# Fitting a nanobody to ribosomal protein bS6

How do you cover a greasy patch of beta sheet when charged side chains crowd its edges? That is the problem posed by this site on small ribosomal subunit protein bS6 from a Halanaerobiaceae bacterium. Its aromatic and aliphatic residues sit beside lysines, an arginine and a glutamate, all costly to strip of water.

Every structure and binding outcome here is computed, and none is measured.

Target sequence: MTRLYETAFVLRPDLEEEARDALLERIKGIITDNQGEIVEVDVWGNKKLAYEINKYDTGFYVIMTFKGGTALVKELERNFRILDGVLRSLVINKEG

Starting nanobody: QVQLVESGGGLVQPGGSLRLSCAASRSFRHVLYMGWYRQAPGKERESVASHDLFGTTYYADSVKGRFTISRDNAKNTVYLQMNSLKPEDTAVYYCTTQYLSDSEPSWGQGTQVTVSS

The two are predicted to dock like this:
């Protein structure tokens, strides 16, 4: 069963542009490799954080909208927890 | 261009409680953080409590255990429950939000809290 999801995540601000782009492509690949469809990618860039995360006071914010099943969502969340360059993440079911 | 309207301030005795409210004219969707700052006379504005996009809550050391931030997304309202108030909590309290889409935070006009016997 495919549903519309949104994910917000924060990447380390000290990644070089090439490494950051590779990490973003890796995250997109998790979606596409698990029968997902990326609908929209909104790169908001560096923003000041309300508080320090792992000694960072800024973070690189990305919001992605995608379609997929619950298995994809679980795999995406698992990867967010282990990828070194991801400071924070959240996945929301937009359909309910 | 969010409008923020604070309410609930006033005069209270030491040890008393107040609940501040901040009504926003806009949904809290994609807000980086929302929270409360305060400014006492002759002092710089300081962060009191905040809640971020990911559900993490911050409190200044001076208010931990006494103040609680919360929100009601259906009413677009953020609250600050202030218990065990002390004279040093006397200040103008400001609501603030920062949306991802905005380059600068928005601020309310402030509500006065005075803790005095």
């Amino acid at each position: 069963m495919t549903r519309l999801y949104e994910t917000a995540f924060v990447l380390r601000p000290d990644l070089e542009e090439e490494a950051r782009d590779a990490l973003l492509e890796r995250i997109k690949g998790i979606i596409t490799d698990n029968q997902g469809e990326i609908v929209e990618v909104d790169v908001w860039g560096n923003k000041k954080l309300a508080y320090e995360i792992n000694k960072y006071d800024t973070g690189f914010y990305v919001i992605m909208t995608f379609k997929g099943g619950t298995a994809l969502v679980k795999e995406l969340e698992r990867n967010f927890r282990i990828l070194d360059g991801v400071l924070r993440s959240l996945v929301i079911n937009k359909e309910g | 261009q969010v409008q923020l309207v604070e309410s609930g301030g006033g005069l209270v005795q030491p040890g008393g409680s107040l609940r501040l409210s901040c009504a926003a004219s806009r949904s809290f969707r994609h807000v980086l953080y929302m929270g409360w700052y305060r400014q006492a006379p002759g002092k710089e504005r300081e962060s009191v409590a905040s809640h971020d996009l990911f559900g993490t809550t911050y409190y200044a050391d001076s208010v931990k255990g006494r103040f609680t931030i919360s929100r009601d997304n259906a009413k677009n309202t953020v609250y600050l429950q202030m218990n065990s108030l002390k004279p040093e909590d006397t200040a103008v309290y400001y609501c603030t939000t920062q949306y991802l889409s905005d380059s600068e935070p928005s601020w309310g006009q402030g509500t006065q809290v005075t803790v005095s016997s």

Numbering runs sequentially along each chain, with no antibody scheme. A script chooses the edits and applies them to the running best, initially the starting nanobody.

## CDR1 and CDR2 against the sheet

The first candidate, D52G/S101V, gives a plausibly less stable interface in the model. Binder D52, in CDR2, packs against and hydrogen-bonds to target Y51 and forms a salt bridge with target R88, while S101, in CDR3, touches target W44. Glycine has no side chain to do that work, but the variant cannot be placed reliably, leaving the cause open.

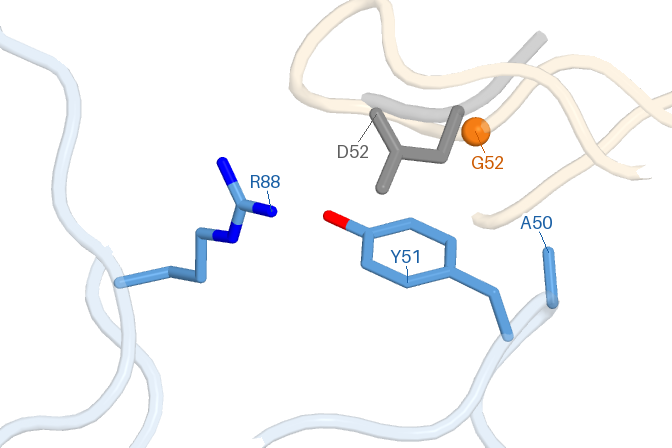
D52G near target A50, Y51 and R88, with the old side chain gray, the new one orange and target residues blue. Each close-up shows one of several predicted models, with close polar atoms joined by dashes; the text counts only contacts that most of the models share.

For L32V/F54L, the predicted binding call is greatly weakened. Binder L32, in CDR1, rests on target Y61. F54, in CDR2, spreads over target A8, V10, Y61, R88, S89 and L90, and its backbone hydrogen-bonds to R88. No dependable complex emerges. Leucine is greasy too, but may cover this patch less well than a flat ring.

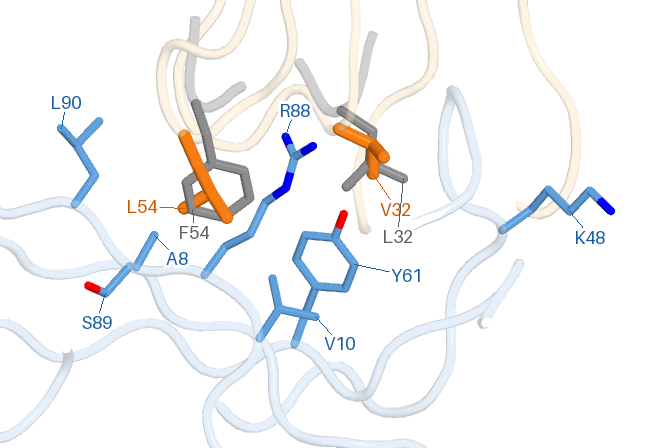
F54L and L32V, with target residues including A8, V10, Y61 and L90.

The Y33F/D52S variant is a weaker predicted binder than the running best. Binder Y33, in CDR1, lies against target A50 and gives up only its hydroxyl, while serine removes the charge and some reach at position 52. The binding geometry is too uncertain to say which matters.

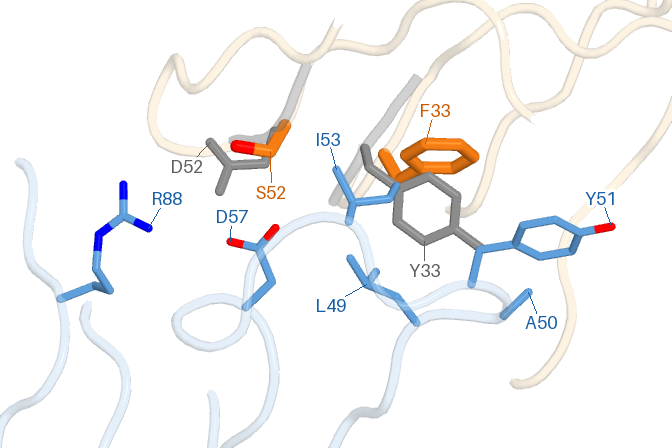
D52S and Y33F, with target residues including A50, Y51 and R88.

After L32W/F54Y, the modelled interface is much less stable. Both binder residues touch target Y61 beforehand, and both grow. Crowding is possible, as is burial of the tyrosine hydroxyl without a partner, though there is no trustworthy structure to check.

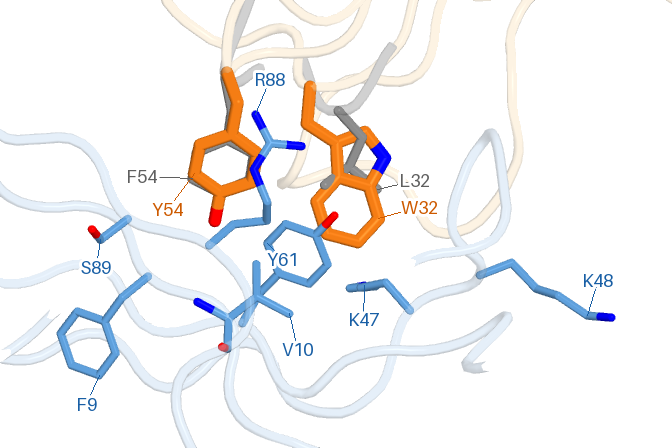
F54Y and L32W laid onto the earlier design's pose, near target V10, Y61 and R88.

## The Y51 loop and the W44 side

Y33H/T56E earns an improved binding prediction. Histidine keeps the contact with target A50. In CDR2, binder T56 packs on target Y51 and hydrogen-bonds to Y51 and R88, whereas glutamate only grazes R88. Binder F54 picks up target F9 and loses its backbone bond to R88. These contacts do not readily explain the gain. Both edits enter the running best.

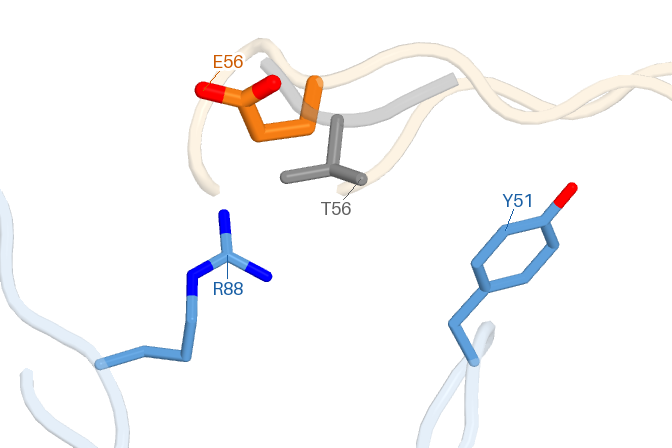
T56E beside target Y51 and R88.

The F54I/L100I variant is expected to bind far more weakly. Binder L100, in CDR3, nestles against target W44, Y61 and I63, with a backbone hydrogen bond to K47. Isoleucine branches close to the backbone and may suit neither this spot nor the patch under F54. The model settles on no clear arrangement.

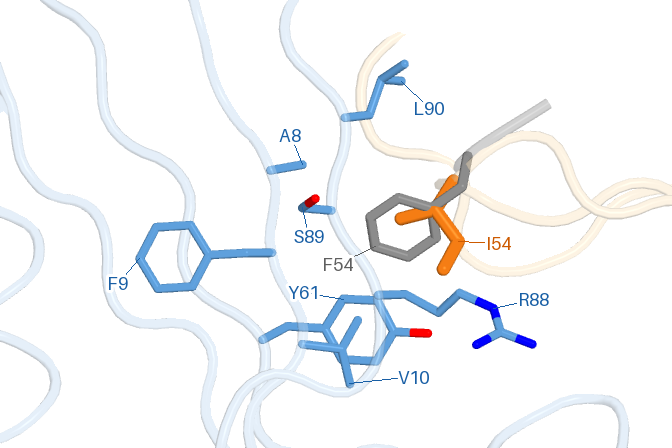
F54I among target A8, F9, V10, Y61, R88, S89 and L90.

With Y59I/L100E, the computed interface is less stable. Binder position 59 has no lasting target contact either way. E100 keeps target W44 and the backbone bond to K47 but leaves Y61 and I63, suggesting that a carboxylate suits this greasy spot poorly. CDR1 gains contacts with target W44, K48 and L49, while binder R29 and H30 lose their polar bonds to target E6.

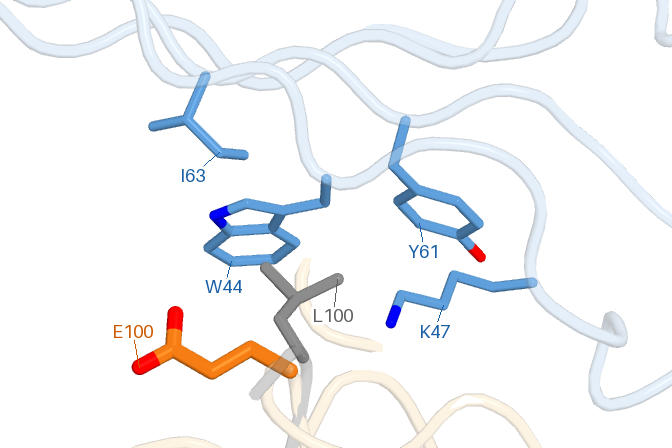
L100E beside target W44, K47, Y61 and I63.

For L32A/Y58R, the binding prediction is greatly improved. Alanine still touches target Y61. In CDR2, arginine keeps the old tyrosine's packing on target Y51 but drops its hydrogen bond to R88. Binder H33 now touches target L49 and hydrogen-bonds to the K48 backbone, and binder D52 bonds to Y51 again. The R29 and H30 bonds to target E6 disappear, as does S101's contact with W44.

Perhaps the smaller residue at 32 lets CDR1 settle closer, although neither edit is tested alone. Both are carried forward.

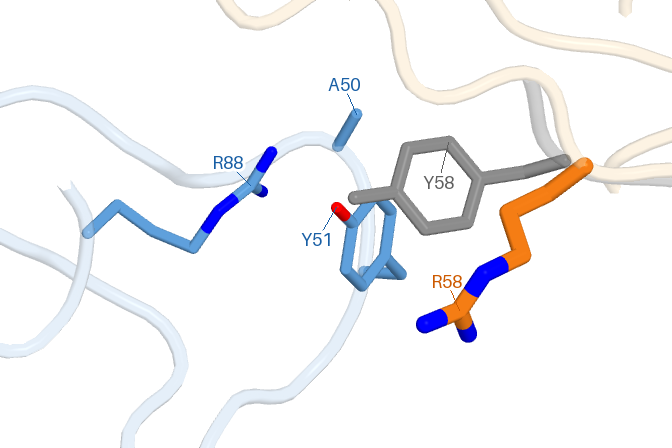
Y58R near target A50, Y51 and R88.

## Around Y61 and R88

The A32P/F54Y variant is a far weaker binder by prediction. Proline constrains the CDR1 backbone where alanine meets target Y61, and tyrosine again brings a hydroxyl to the patch under F54. Either could interfere, and no reliable placement is found.

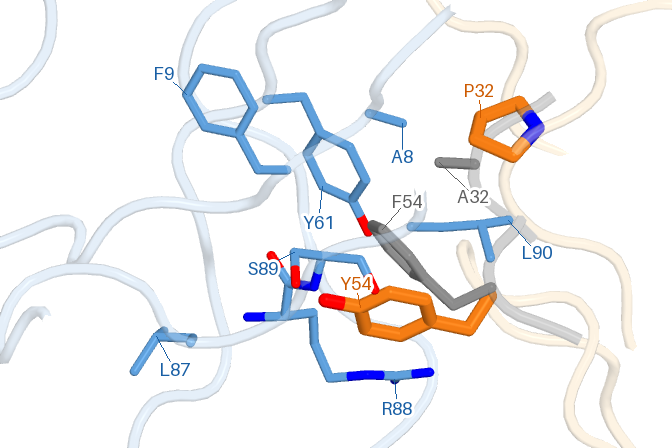
F54Y and A32P laid onto the earlier design's pose, near target A8, F9, Y61 and L90.

F54V/S103Q leaves the modelled interface much less stable, with no convincing bound structure. Binder S103, in CDR3, only brushes target K47, whereas F54 covers a broad area. Shrinking that ring to valine is the likelier culprit.

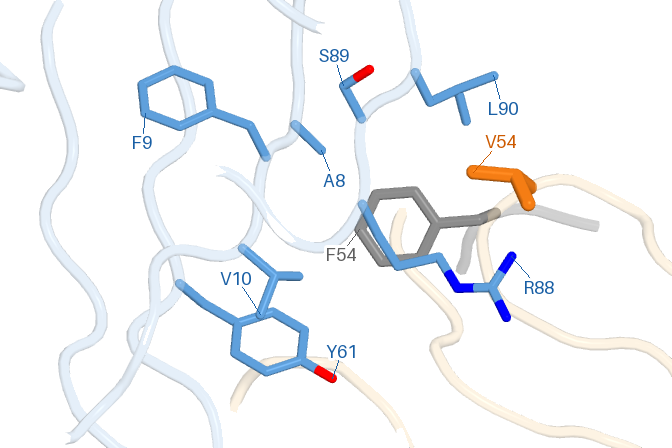
F54V among target A8, F9, V10, Y61, R88, S89 and L90.

The computed binding call for L53T/L100W is sharply weakened. Binder L53, in CDR2, lies on target A8 and Y61, where threonine offers less nonpolar surface. Tryptophan may be too bulky for L100's place beside target W44 and I63. Both ideas are tentative, since the docking is unresolved.

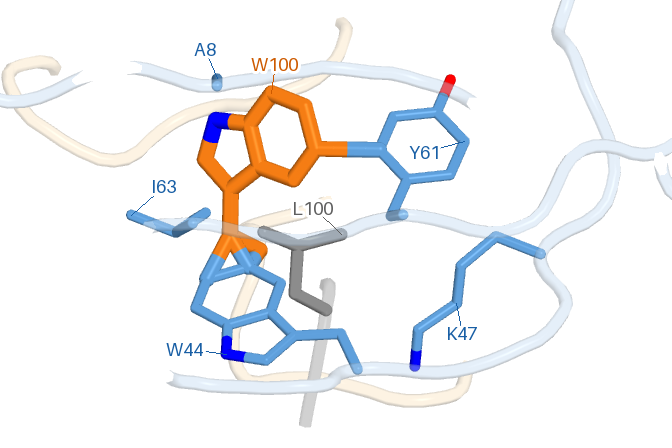
L100W beside target A8, W44, K47, Y61 and I63.

The E56I/D102E variant is a stronger predicted binder. By now binder E56 rests on target Y51, and isoleucine packs on both Y51 and R88, plausibly using the nonpolar part of the arginine's stem. In CDR3, E102 keeps aspartate's backbone hydrogen bond to target K47. Binder R29 no longer sits near the like-charged target K94, and binder D52 loses its salt bridge to R88, which therefore looks dispensable. The running best takes both edits.

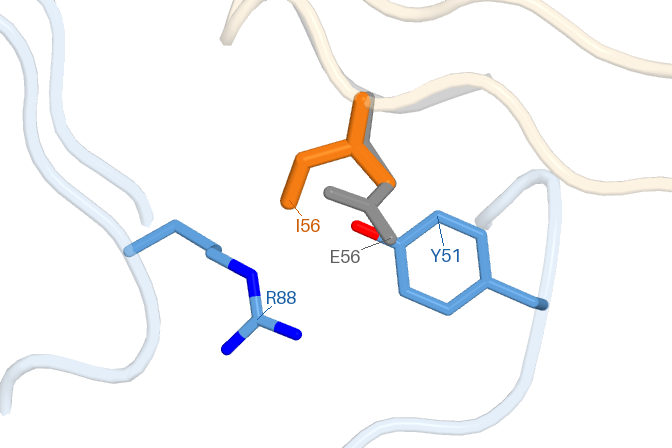
E56I beside target Y51 and R88.

## The charged rim and CDR3

After L53R/L100K, the predicted interface is far less stable. The nanobody shifts, and binder H30 leaves target I63. R53 trades target A8 and Y61 for W44, I63 and a salt bridge with E6. K100 pairs with target D42 and keeps W44 and K47, but loses Y61 and I63. The new ion pairs apparently cannot repay the lost hydrophobic packing.

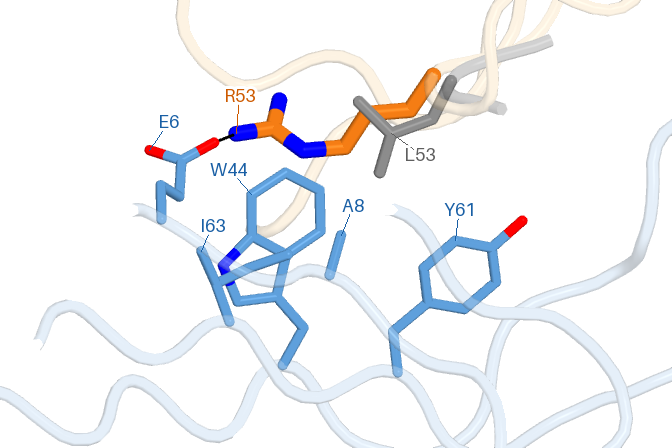
L53R among target E6, A8, W44, Y61 and I63.

For H30Y/Q98W, modelled binding is greatly weakened. In CDR1, Y30 keeps target I63 and adds a hydrogen bond to E6, while in CDR3, position 98 switches from target K47 to K48. Binder R29 regains its salt bridge to E6, along with its closeness to K94, and S101 returns to W44. Binder H33 loses target L49, and P105 loses K48. The larger rings may disturb the fit along this stretch.

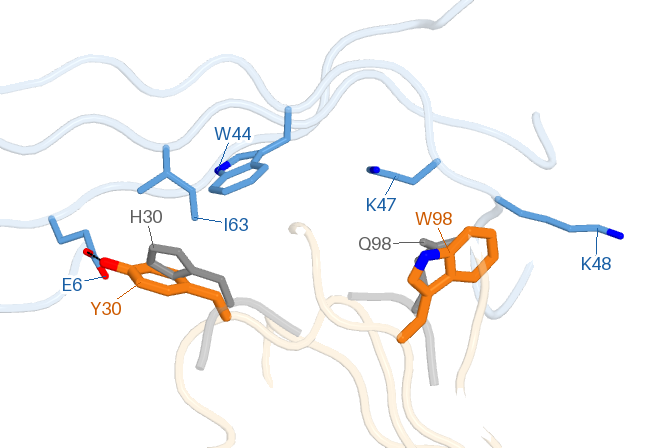
H30Y and Q98W with target E6, W44, K47, K48 and I63.

The H33Y/S103D variant is expected to bind more weakly than the running best. Tyrosine keeps the packing on target L49 and A50 but lacks histidine's hydrogen bond to the K48 backbone. D103 forms a salt bridge with target K47, and binder P105 leaves K48. The ion pair may be worth less than the contacts surrendered.

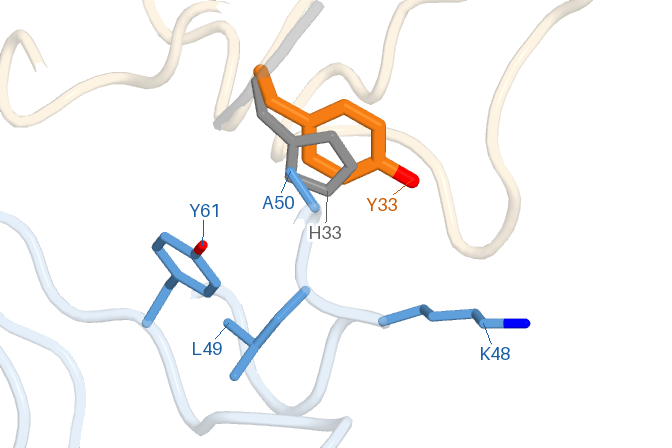
H33Y beside target K48, L49, A50 and Y61.

With S50R/L100M, the computed interface is much less stable. Binder S50, in CDR2, just skims target A50, so a long arginine may not fit. Methionine is more flexible than leucine and may sit less snugly against target W44, Y61 and I63. No firm structure is available to separate these ideas.

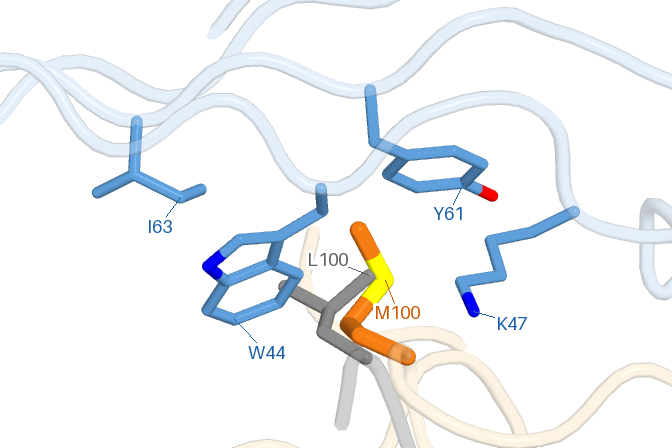
L100M beside target W44, K47, Y61 and I63.

The predicted binding call for D52P/S103F is far worse. Proline cannot supply binder D52's side-chain hydrogen bond to target Y51 and could distort CDR2, while phenylalanine adds bulk near target K47. The bound geometry is again uncertain.

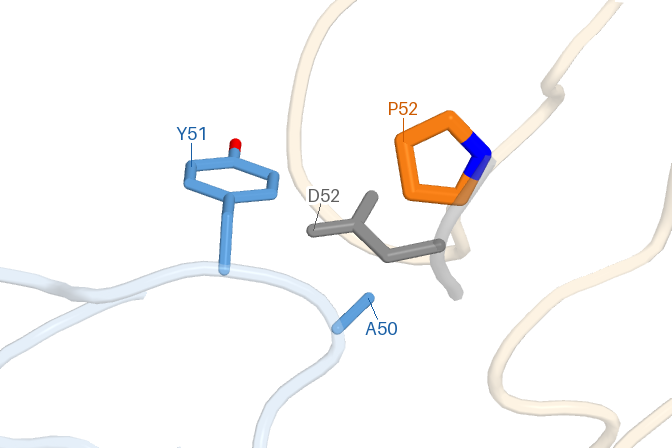
D52P beside target A50 and Y51.

## What this surface asks for

The overall best comes from the E56I/D102E candidate and differs from the start by L32A/Y33H/T56I/Y58R/D102E. Its interface is modelled with confidence, and it is predicted to bind far better than the starting nanobody.

Final nanobody: QVQLVESGGGLVQPGGSLRLSCAASRSFRHVAHMGWYRQAPGKERESVASHDLFGITRYADSVKGRFTISRDNAKNTVYLQMNSLKPEDTAVYYCTTQYLSESEPSWGQGTQVTVSS

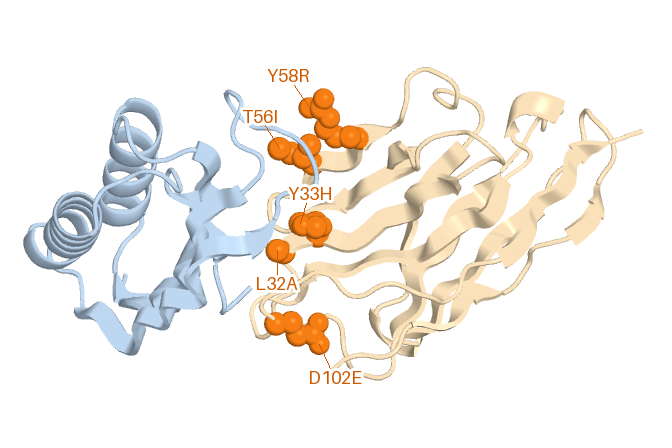
The final complex, with the target pale blue, the binder pale orange and side chains that differ from the start as orange spheres.

The predictions favor a hydrophobic core, with binder F54 over target A8, F9, V10, Y61 and L90, L53 on A8 and Y61, and L100 against W44, Y61 and I63. Every candidate replacing one of these fares worse, even with similar side chains, though each also carries a second edit.

Around that core, they favor a small residue at binder position 32 and a histidine at 33 that reaches the target's K48 backbone. Target Y51 is best served by a hydrogen-bonding aspartate at 52, a nonpolar isoleucine at 56 and an arginine packing from 58. In CDR3, binder L100 and E102 use their backbones to hold target K47.

The predictions argue against charge at binder positions 53 and 100, proline at 32 or 52, and trading away packing or backbone bonds for salt bridges at the rim.